# Side-chain swaps in a minibinder against an alpha/beta fold hydrolase

The starting design was a 73-residue minibinder that laid two helices against an alpha/beta fold hydrolase from Gammaproteobacteria.

Target sequence: MPKHLVLLAGWGLGIAPLEALAAALGKALPDFSLQLQPLPDLTAQDGAAVIAQLDQQLPKGCWLIGWSLGGMLATALAAQRQTACAGLITYASNPCFVARESWPHAMPQATFNAFRQLCHQDLGAGVKRFALLCSQGALQPRQLSRQLQDMAVLTDAGSALAGLDLLAELDNRAAIRHFAGRQLHVLAEADALLAPEAAALLQGLNPQAQVELLGQSHASVLAEPQLLAQRLSAFIQGGADA

Starting binder: LTEFDRLVLPWAREQTERNAVRMYRRAARELARRGLAGTRRGLRRLRRIRRRLRRRAPRQMDDLAEDLRRLSR

The two are predicted to dock like this:
């Protein structure tokens, strides 16, 4: 009976946006240890190598909880571990961040390329704009964006760009379909970075998965940590299965 | 006008607006399930929700565009 939670960060903003959520989860689940996990160094690694590194580094039998890109990594690792994963939770994450022929309701490739090009030319400007987009849909988007920008972690440009490539490359449809353990995918109600169809399409991948809309924006992990902690802790305790 | 401004900003605005429509439609279906659709009370509630969502979504896009202008070089 594993008592460990690992909370994986998203792209570009480090672990600070997750600290309040982690604290709220810790209060709701006092018997659990909780680890905030930054993205690993992504330089010169493909997705399989990144998942293998996370598998080696993270405790077996833990709950995997991920935000955005961290949710995509958590999903892939959960499917690889199967019964060695206590359960999977994602926030503001989808199986494919970038659209493709069989998954069209995501960010178009040309749109993603424009964002990547900005980050390649000026990473700082790219991260600031990402924080603004993450804050769209919140009640106080300017305040939230400012908080995220103040939390942004200077990172190596090579690793940051590799993270964007991973965001575009990952395809978790098979992982979600075939993960046999408990999984909860939470999407924001007004996320500017995810198509509104994502929740229904995600539910269609696995009828046993729980898919839910909660929180207002991509960055509700920072803006609404108590709301999210209440729902996530209830799922971890098994209250939603009834 | 950068490619970010031409491609990313309009796409994000579209998602925000489509999400607001989805929230309004879900609220309407919930009121219908409760037998409140078509009642004077139910219609007032839907109009308030719609007005809030429309005002919030366009303002957020205006704020985003203004913030991006301030970051321009």
């Amino acid at each position: 009976m594993p008592k460990h939670l690992v909370l994986l960060a998203g792209w570009g903003l480090g672990i600070a946006p997750l600290e309040a959520l982690a604290a709220a989860l810790g209060k709701a689940l006092p018997d659990f240890s909780l680890q905030l996990q930054p993205l690993p160094d992504l330089t010169a690694q493909d997705g399989a190598a990144v998942i293998a590194q996370l598998d080696q580094q993270l405790p077996k039998g833990c709950w995997l909880i991920g935000w955005s890109l961290g949710g995509m990594l958590a999903t892939a690792l959960a499917a690889q571990r199967q019964t060695a994963c206590a359960g999977l939770i994602t926030y503001a994450s989808n199986p494919c961040f970038v659209a493709r022929e069989s998954w069209p309701h995501a960010m178009p490739q040309a749109t993603f390329n424009a964002f990547r090009q900005l980050c390649h030319q000026d990473l700082g400007a790219g991260v600031k704009r990402f924080a603004l987009l993450c804050s769209q849909g919140a009640l106080q988007p300017r305040q939230l964006s400012r908080q995220l920008q103040d939390m942004a972690v200077l990172t190596d440009a090579g690793s940051a760009l590799a993270g964007l490539d991973l965001l575009a490359e990952l395809d978790n449809r098979a992982a979600i379909r075939h993960f046999a353990g408990r999984q909860l995918h939470v999407l924001a109600e007004a996320d500017a970075l995810l198509a509104p169809e994502a929740a229904a399409l995600l539910q269609g991948l696995n009828p046993q998965a729980q898919v839910e809309l909660l929180g207002q924006s991509h960055a509700s992990v920072l803006a609404e940590p108590q709301l999210l902690a209440q729902r996530l802790s209830a799922f971890i305790q098994g209250g939603a299965d009834a | 006008l950068t490619e970010f401004d031409r491609l990313v900003l309009p796409w994000a605005r579209e998602q925000t607006e489509r999400n607001a429509v989805r929230m309004y439609r879900r609220a309407a279906r919930e009121l219908a399930r409760r037998g409140l659709a078509g009642t004077r009370r139910g219609l007032r509630r839907l109009r308030r929700i719609r007005r809030r969502l429309r005002r919030r979504a366009p303002r957020q896009m205006d704020d985003l565009a203004e913030d991006l202008r301030r970051l321009s070089r």

All structures and changes in binding described here were computed, and none was checked by experiment. Residues numbered above 100 belong to the target, and the rest to the binder.

On helix 1, F4 nestled among target F115, L118, R129 and L133, while W11 lay against target loops around P108 and L193. Further along, N19 and R22 hydrogen-bonded to the target's backbone, and R18 and R26 formed salt bridges with E197 and E189. On helix 2, Q60 bonded to the backbone of target G137 and A138, L64 and L68 covered L132, and D63 and D67 paired with R142.

Each round began from the best design so far, called the parent.

## Round 1: L7F, R18G, N19T and L68A

In this variant, predicted recognition of the target was far poorer than in the parent. No reliable pose emerged, so any explanation rests on the old contacts. R18G removed the charge that had paired with target E197, N19T replaced a backbone-binding amide, and L68A trimmed a side chain covering L132. Any of the swaps could have contributed, and all were dropped.

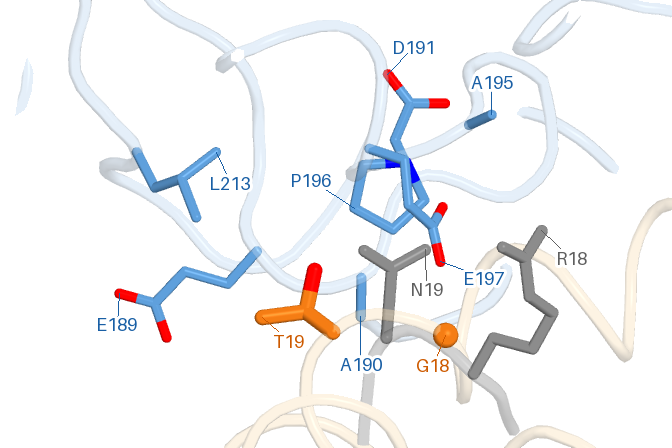
N19T and R18G near target E189, D191, P196 and E197, with old side chains gray, new ones orange and target residues blue. In every panel, a dashed line is a polar contact in that particular model; the text counts only contacts that most of the models share.

## Round 2: W11F, Q15F and L64N

Together, these swaps decreased the binder's predicted affinity and were discarded. The pose shifted, and F11 kept none of the tryptophan's contacts, although F15 spread across target Q136, G137 and A190 to A192. N64 hydrogen-bonded to Q136 but left L132. The new contacts probably failed to repay the lost nonpolar packing.

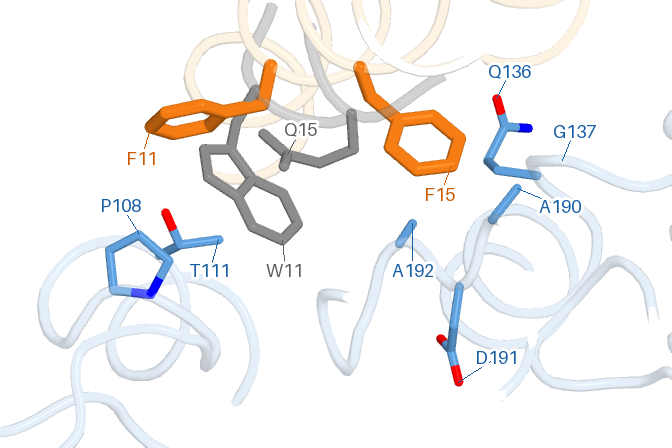
Q15F and W11F near target P108, T111, Q136 and A192, with the old binder laid onto the new pose.

## Round 3: L7I

L7I was computed to be roughly affinity-neutral, so the parent stayed. Leucine had touched target A110 and A114, whereas isoleucine touched T111 and A114. One modest nonpolar contact apparently served about as well as another.

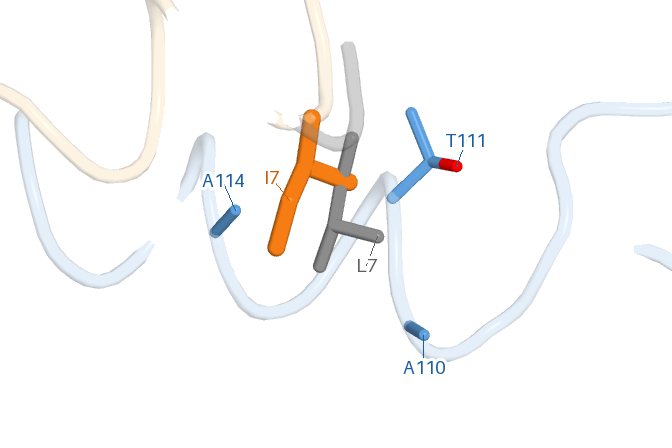
L7I beside target A110, T111 and A114.

## Round 4: D67N

With D67N, modelled recognition was about equal to the parent's, and the swap was not kept. The neutral amide lost both the salt bridge to target R142 and the contact with L132. Binder D63 also paired with R142 in the parent, which may have made D67 dispensable.

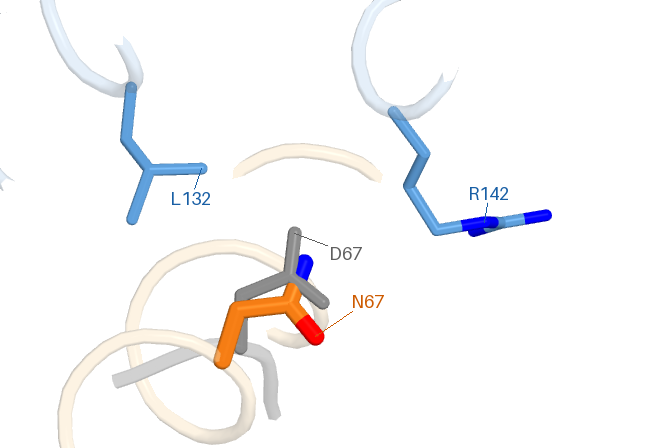
D67N beside target L132 and R142.

## Round 5: F4M, L7K, Q15F and R56M

This set sharply decreased predicted affinity and was rejected. The complex could not be modelled with confidence. Replacing the F4 ring with flexible methionine may have loosened its fit among target F115, L118 and L133, but the swaps' effects could not be separated.

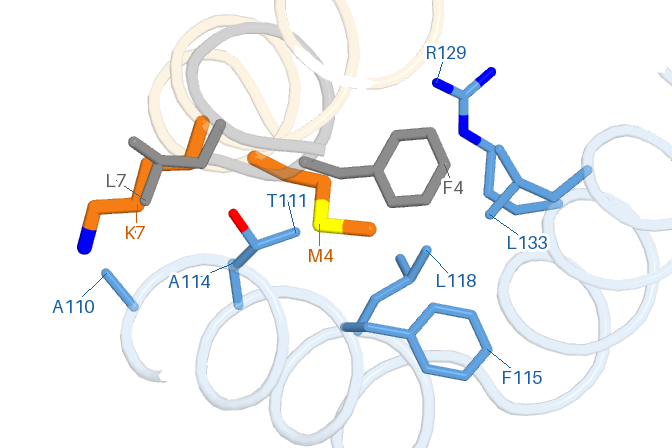
F4M and L7K near target A110, A114, F115, L118 and L133.

## Round 6: A12P, Q15G, R18N and E66D

The combination was predicted to be strongly affinity-reducing, and the parent remained. No dependable pose was found. Proline and glycine both tend to destabilize helices, so helix 1 may have suffered, and R18N also removed the charge facing target E197.

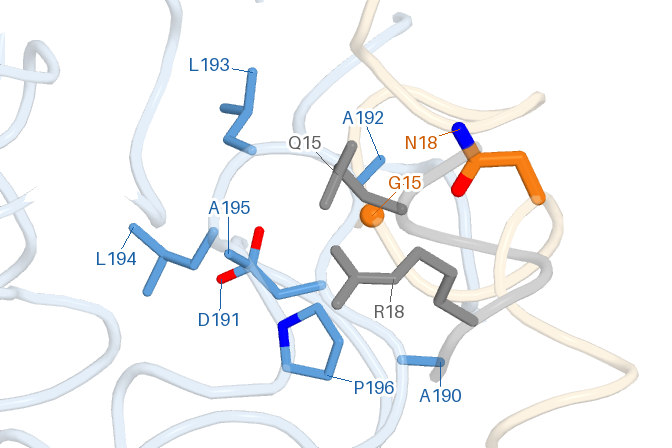
Q15G and R18N near target A190 to P196, with the variant laid onto the parent's pose.

## Round 7: L7K

In the L7K variant, expected recognition roughly matched that of the parent, which was retained. Lysine touched target A110 and A114 just as leucine had, presumably through its hydrocarbon stem. This tolerance suggests that L7K alone did not explain round 5.

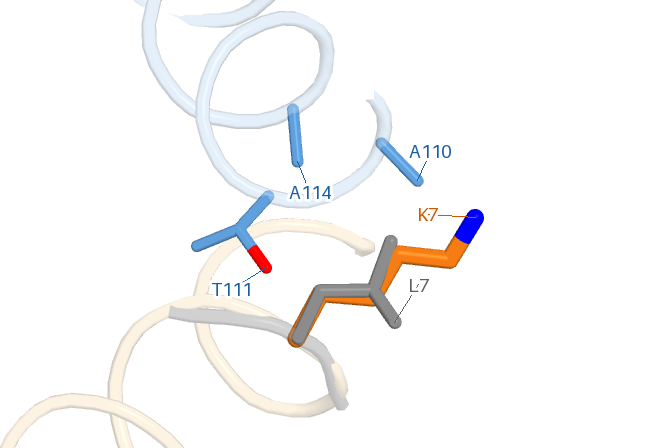
L7K beside target A110, T111 and A114.

## Round 8: A12I, M23Q, R26N and D63E

These swaps increased predicted affinity, and the variant became the parent. Where alanine had only grazed target L133 and A192, I12 rested against both, plausibly filling a nonpolar gap. Q23 gained a hydrogen bond to target Q216. Meanwhile, N26 lost the salt bridge to E189, and E63 touched R142 without bridging to it. The gain belonged to the set, since no swap was tested alone.

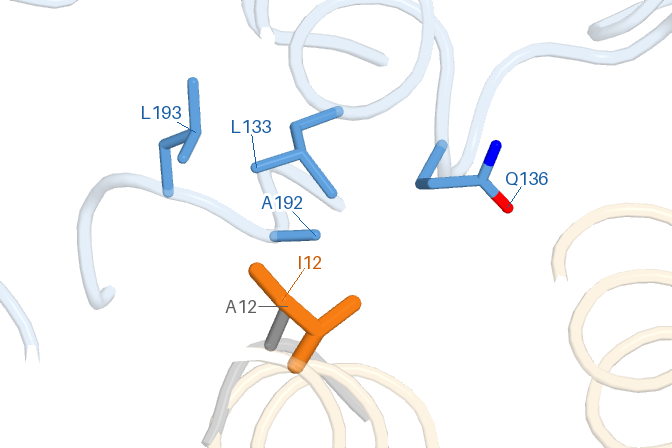
A12I among target L133, Q136, A192 and L193.

## Round 9: R22S

R22S was computed to be strongly affinity-enhancing and was carried forward. Arginine had bonded to the backbone of target E189 and leaned on P196, whereas serine scarcely reached P196. These local losses do not explain the gain. Removing bulk may have let helix 1 settle differently, since distant F4 picked up target T111 and A114, and D5 met R129.

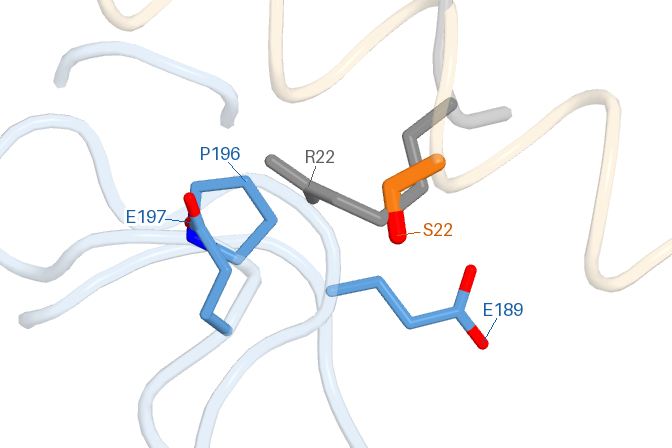
R22S near target E189, P196 and E197.

## Round 10: Q60A

With Q60A, predicted recognition fell far below the parent's, so glutamine stayed. Its side chain had hydrogen-bonded to the backbone of target A138 and rested on P141. Alanine, short and unable to make that bond, merely brushed Q136. Helix 2 had probably lost an anchor, and the contacts F4 and D5 had gained in round 9 also disappeared.

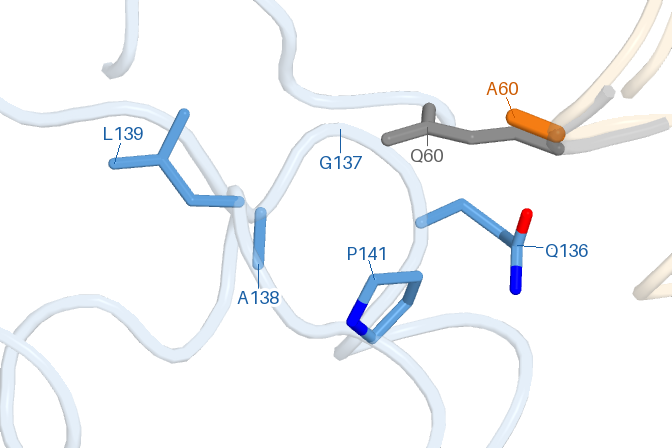
Q60A beside target Q136 to L139 and P141.

## Round 11: E63R, L64I and E66D

These changes greatly decreased modelled affinity and were dropped. In the parent, E63 had touched target R142, E66 had formed a salt bridge with it, and L64 had covered L132, L133 and Q136. None of the replacements held a lasting contact. Charge repulsion, a shorter acid and altered branching were all plausible causes.

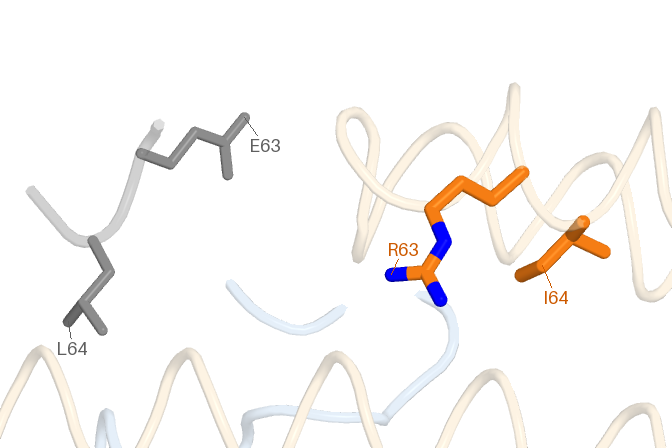
L64I and E63R, with the old binder laid onto the new pose and no target residue close enough to draw.

## Round 12: Q23M, R25A, Q60A and M61I

This variant was predicted to be strongly affinity-reducing and was set aside. M23 still touched target E189, and positions 25 and 61 had no stable contact before or after. A60 again lacked the bond to A138, and round 10 suggests that this swap could have sufficed for the decline.

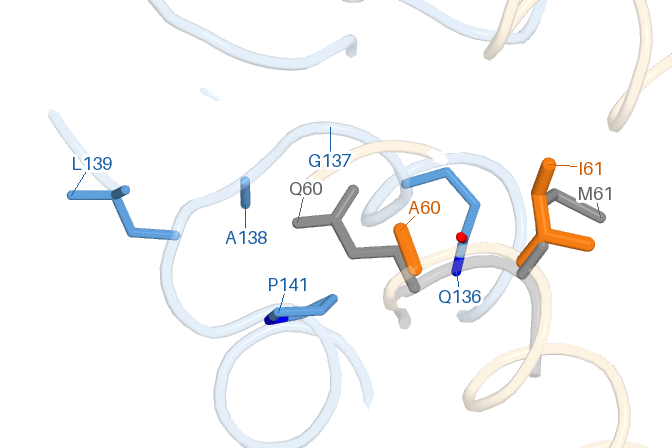
Q60A and M61I near target Q136 to L139 and P141.

## Round 13: E3A

In the E3A variant, computed recognition was poorer, and the parent was kept. Both side chains only skimmed target A114, so direct contacts offer no explanation. Neighboring F4 lost T111 and A114, hinting at an indirect effect on how the helix sat.

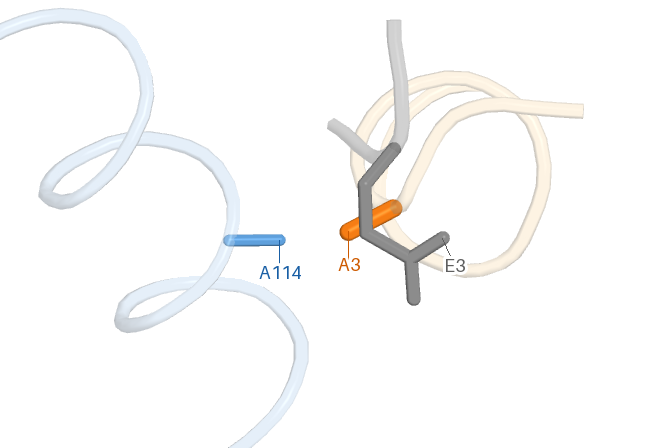
E3A near target A114.

## Round 14: E30R, D62R and L64F

Together, these swaps increased predicted affinity and gave a new parent. R30 formed a salt bridge with target E189, which glutamate could not have done, while position 62 remained off the interface. F64 covered L132, L133 and Q136 as leucine had, but with a broader side chain. The charge pair, the ring or both may have helped.

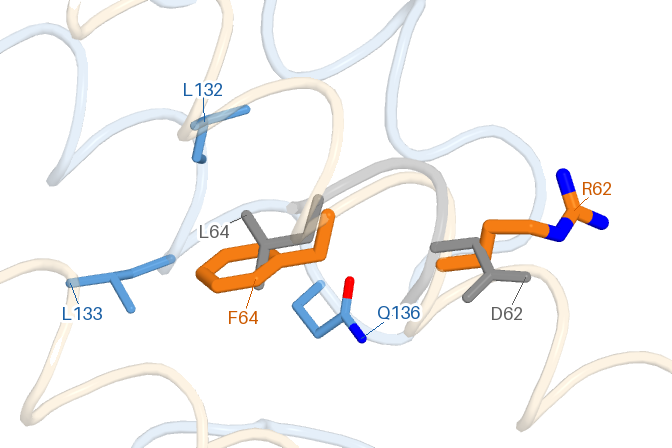
L64F and D62R, with target L132, L133 and Q136.

## Round 15: F64S

F64S was modelled as affinity-reducing and was not adopted. Serine hydrogen-bonded to target Q136 but gave up L132 and L133. As with asparagine in round 2, a polar bond seemed a poor substitute for covering nonpolar surface.

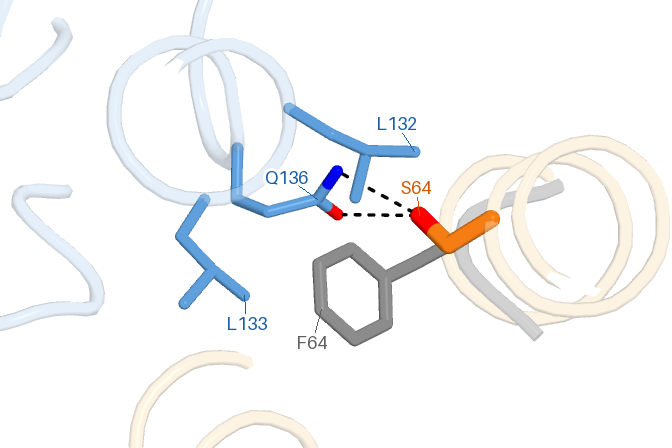
F64S beside target L132, L133 and Q136.

## The resulting design

The best design came from round 14 and was predicted to bind far better than the start, with a confidently modelled interface. It carried A12I, R22S, M23Q, R26N, E30R, D62R, D63E and L64F.

Final binder: LTEFDRLVLPWIREQTERNAVSQYRNAARRLARRGLAGTRRGLRRLRRIRRRLRRRAPRQMREFAEDLRRLSR

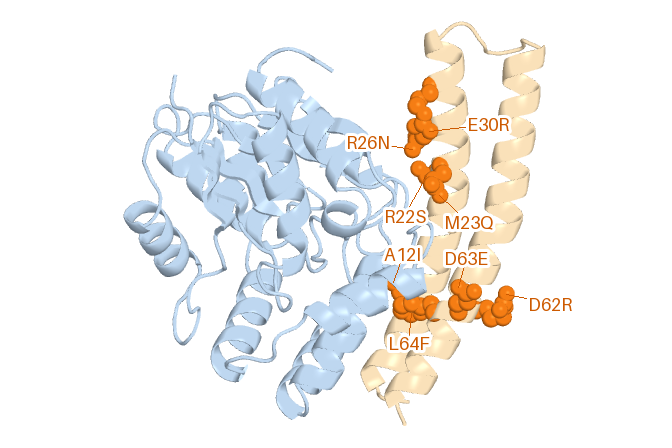
The whole final complex, with the target pale blue, the binder pale orange and side chains that differ from the start as orange spheres.

## What this target wants from a binder

The predictions favored large nonpolar side chains over the target's hydrophobic surface: F4 against F115 and L118, W11 against P108 and L193, I12 against L133, and F64 against L132 and L133. Of these binder positions, only 64 was tested alone.

Around that core, they favored Q60 bonding to the target's loop backbone, small serine over arginine at 22, and glutamate over alanine at 3. With less direct support, the best design also had backbone-binding amides at 15 and 19, arginines at 18 and 30 facing target E197 and E189, and acids facing R142.

Position 7 tolerated isoleucine or lysine, and 67 tolerated asparagine. The predictions disfavored trimming Q60 or placing a small polar residue at 64. Combined swaps also cautioned against replacing F4 or W11, putting proline or glycine within helix 1, and turning a positive charge toward target R142.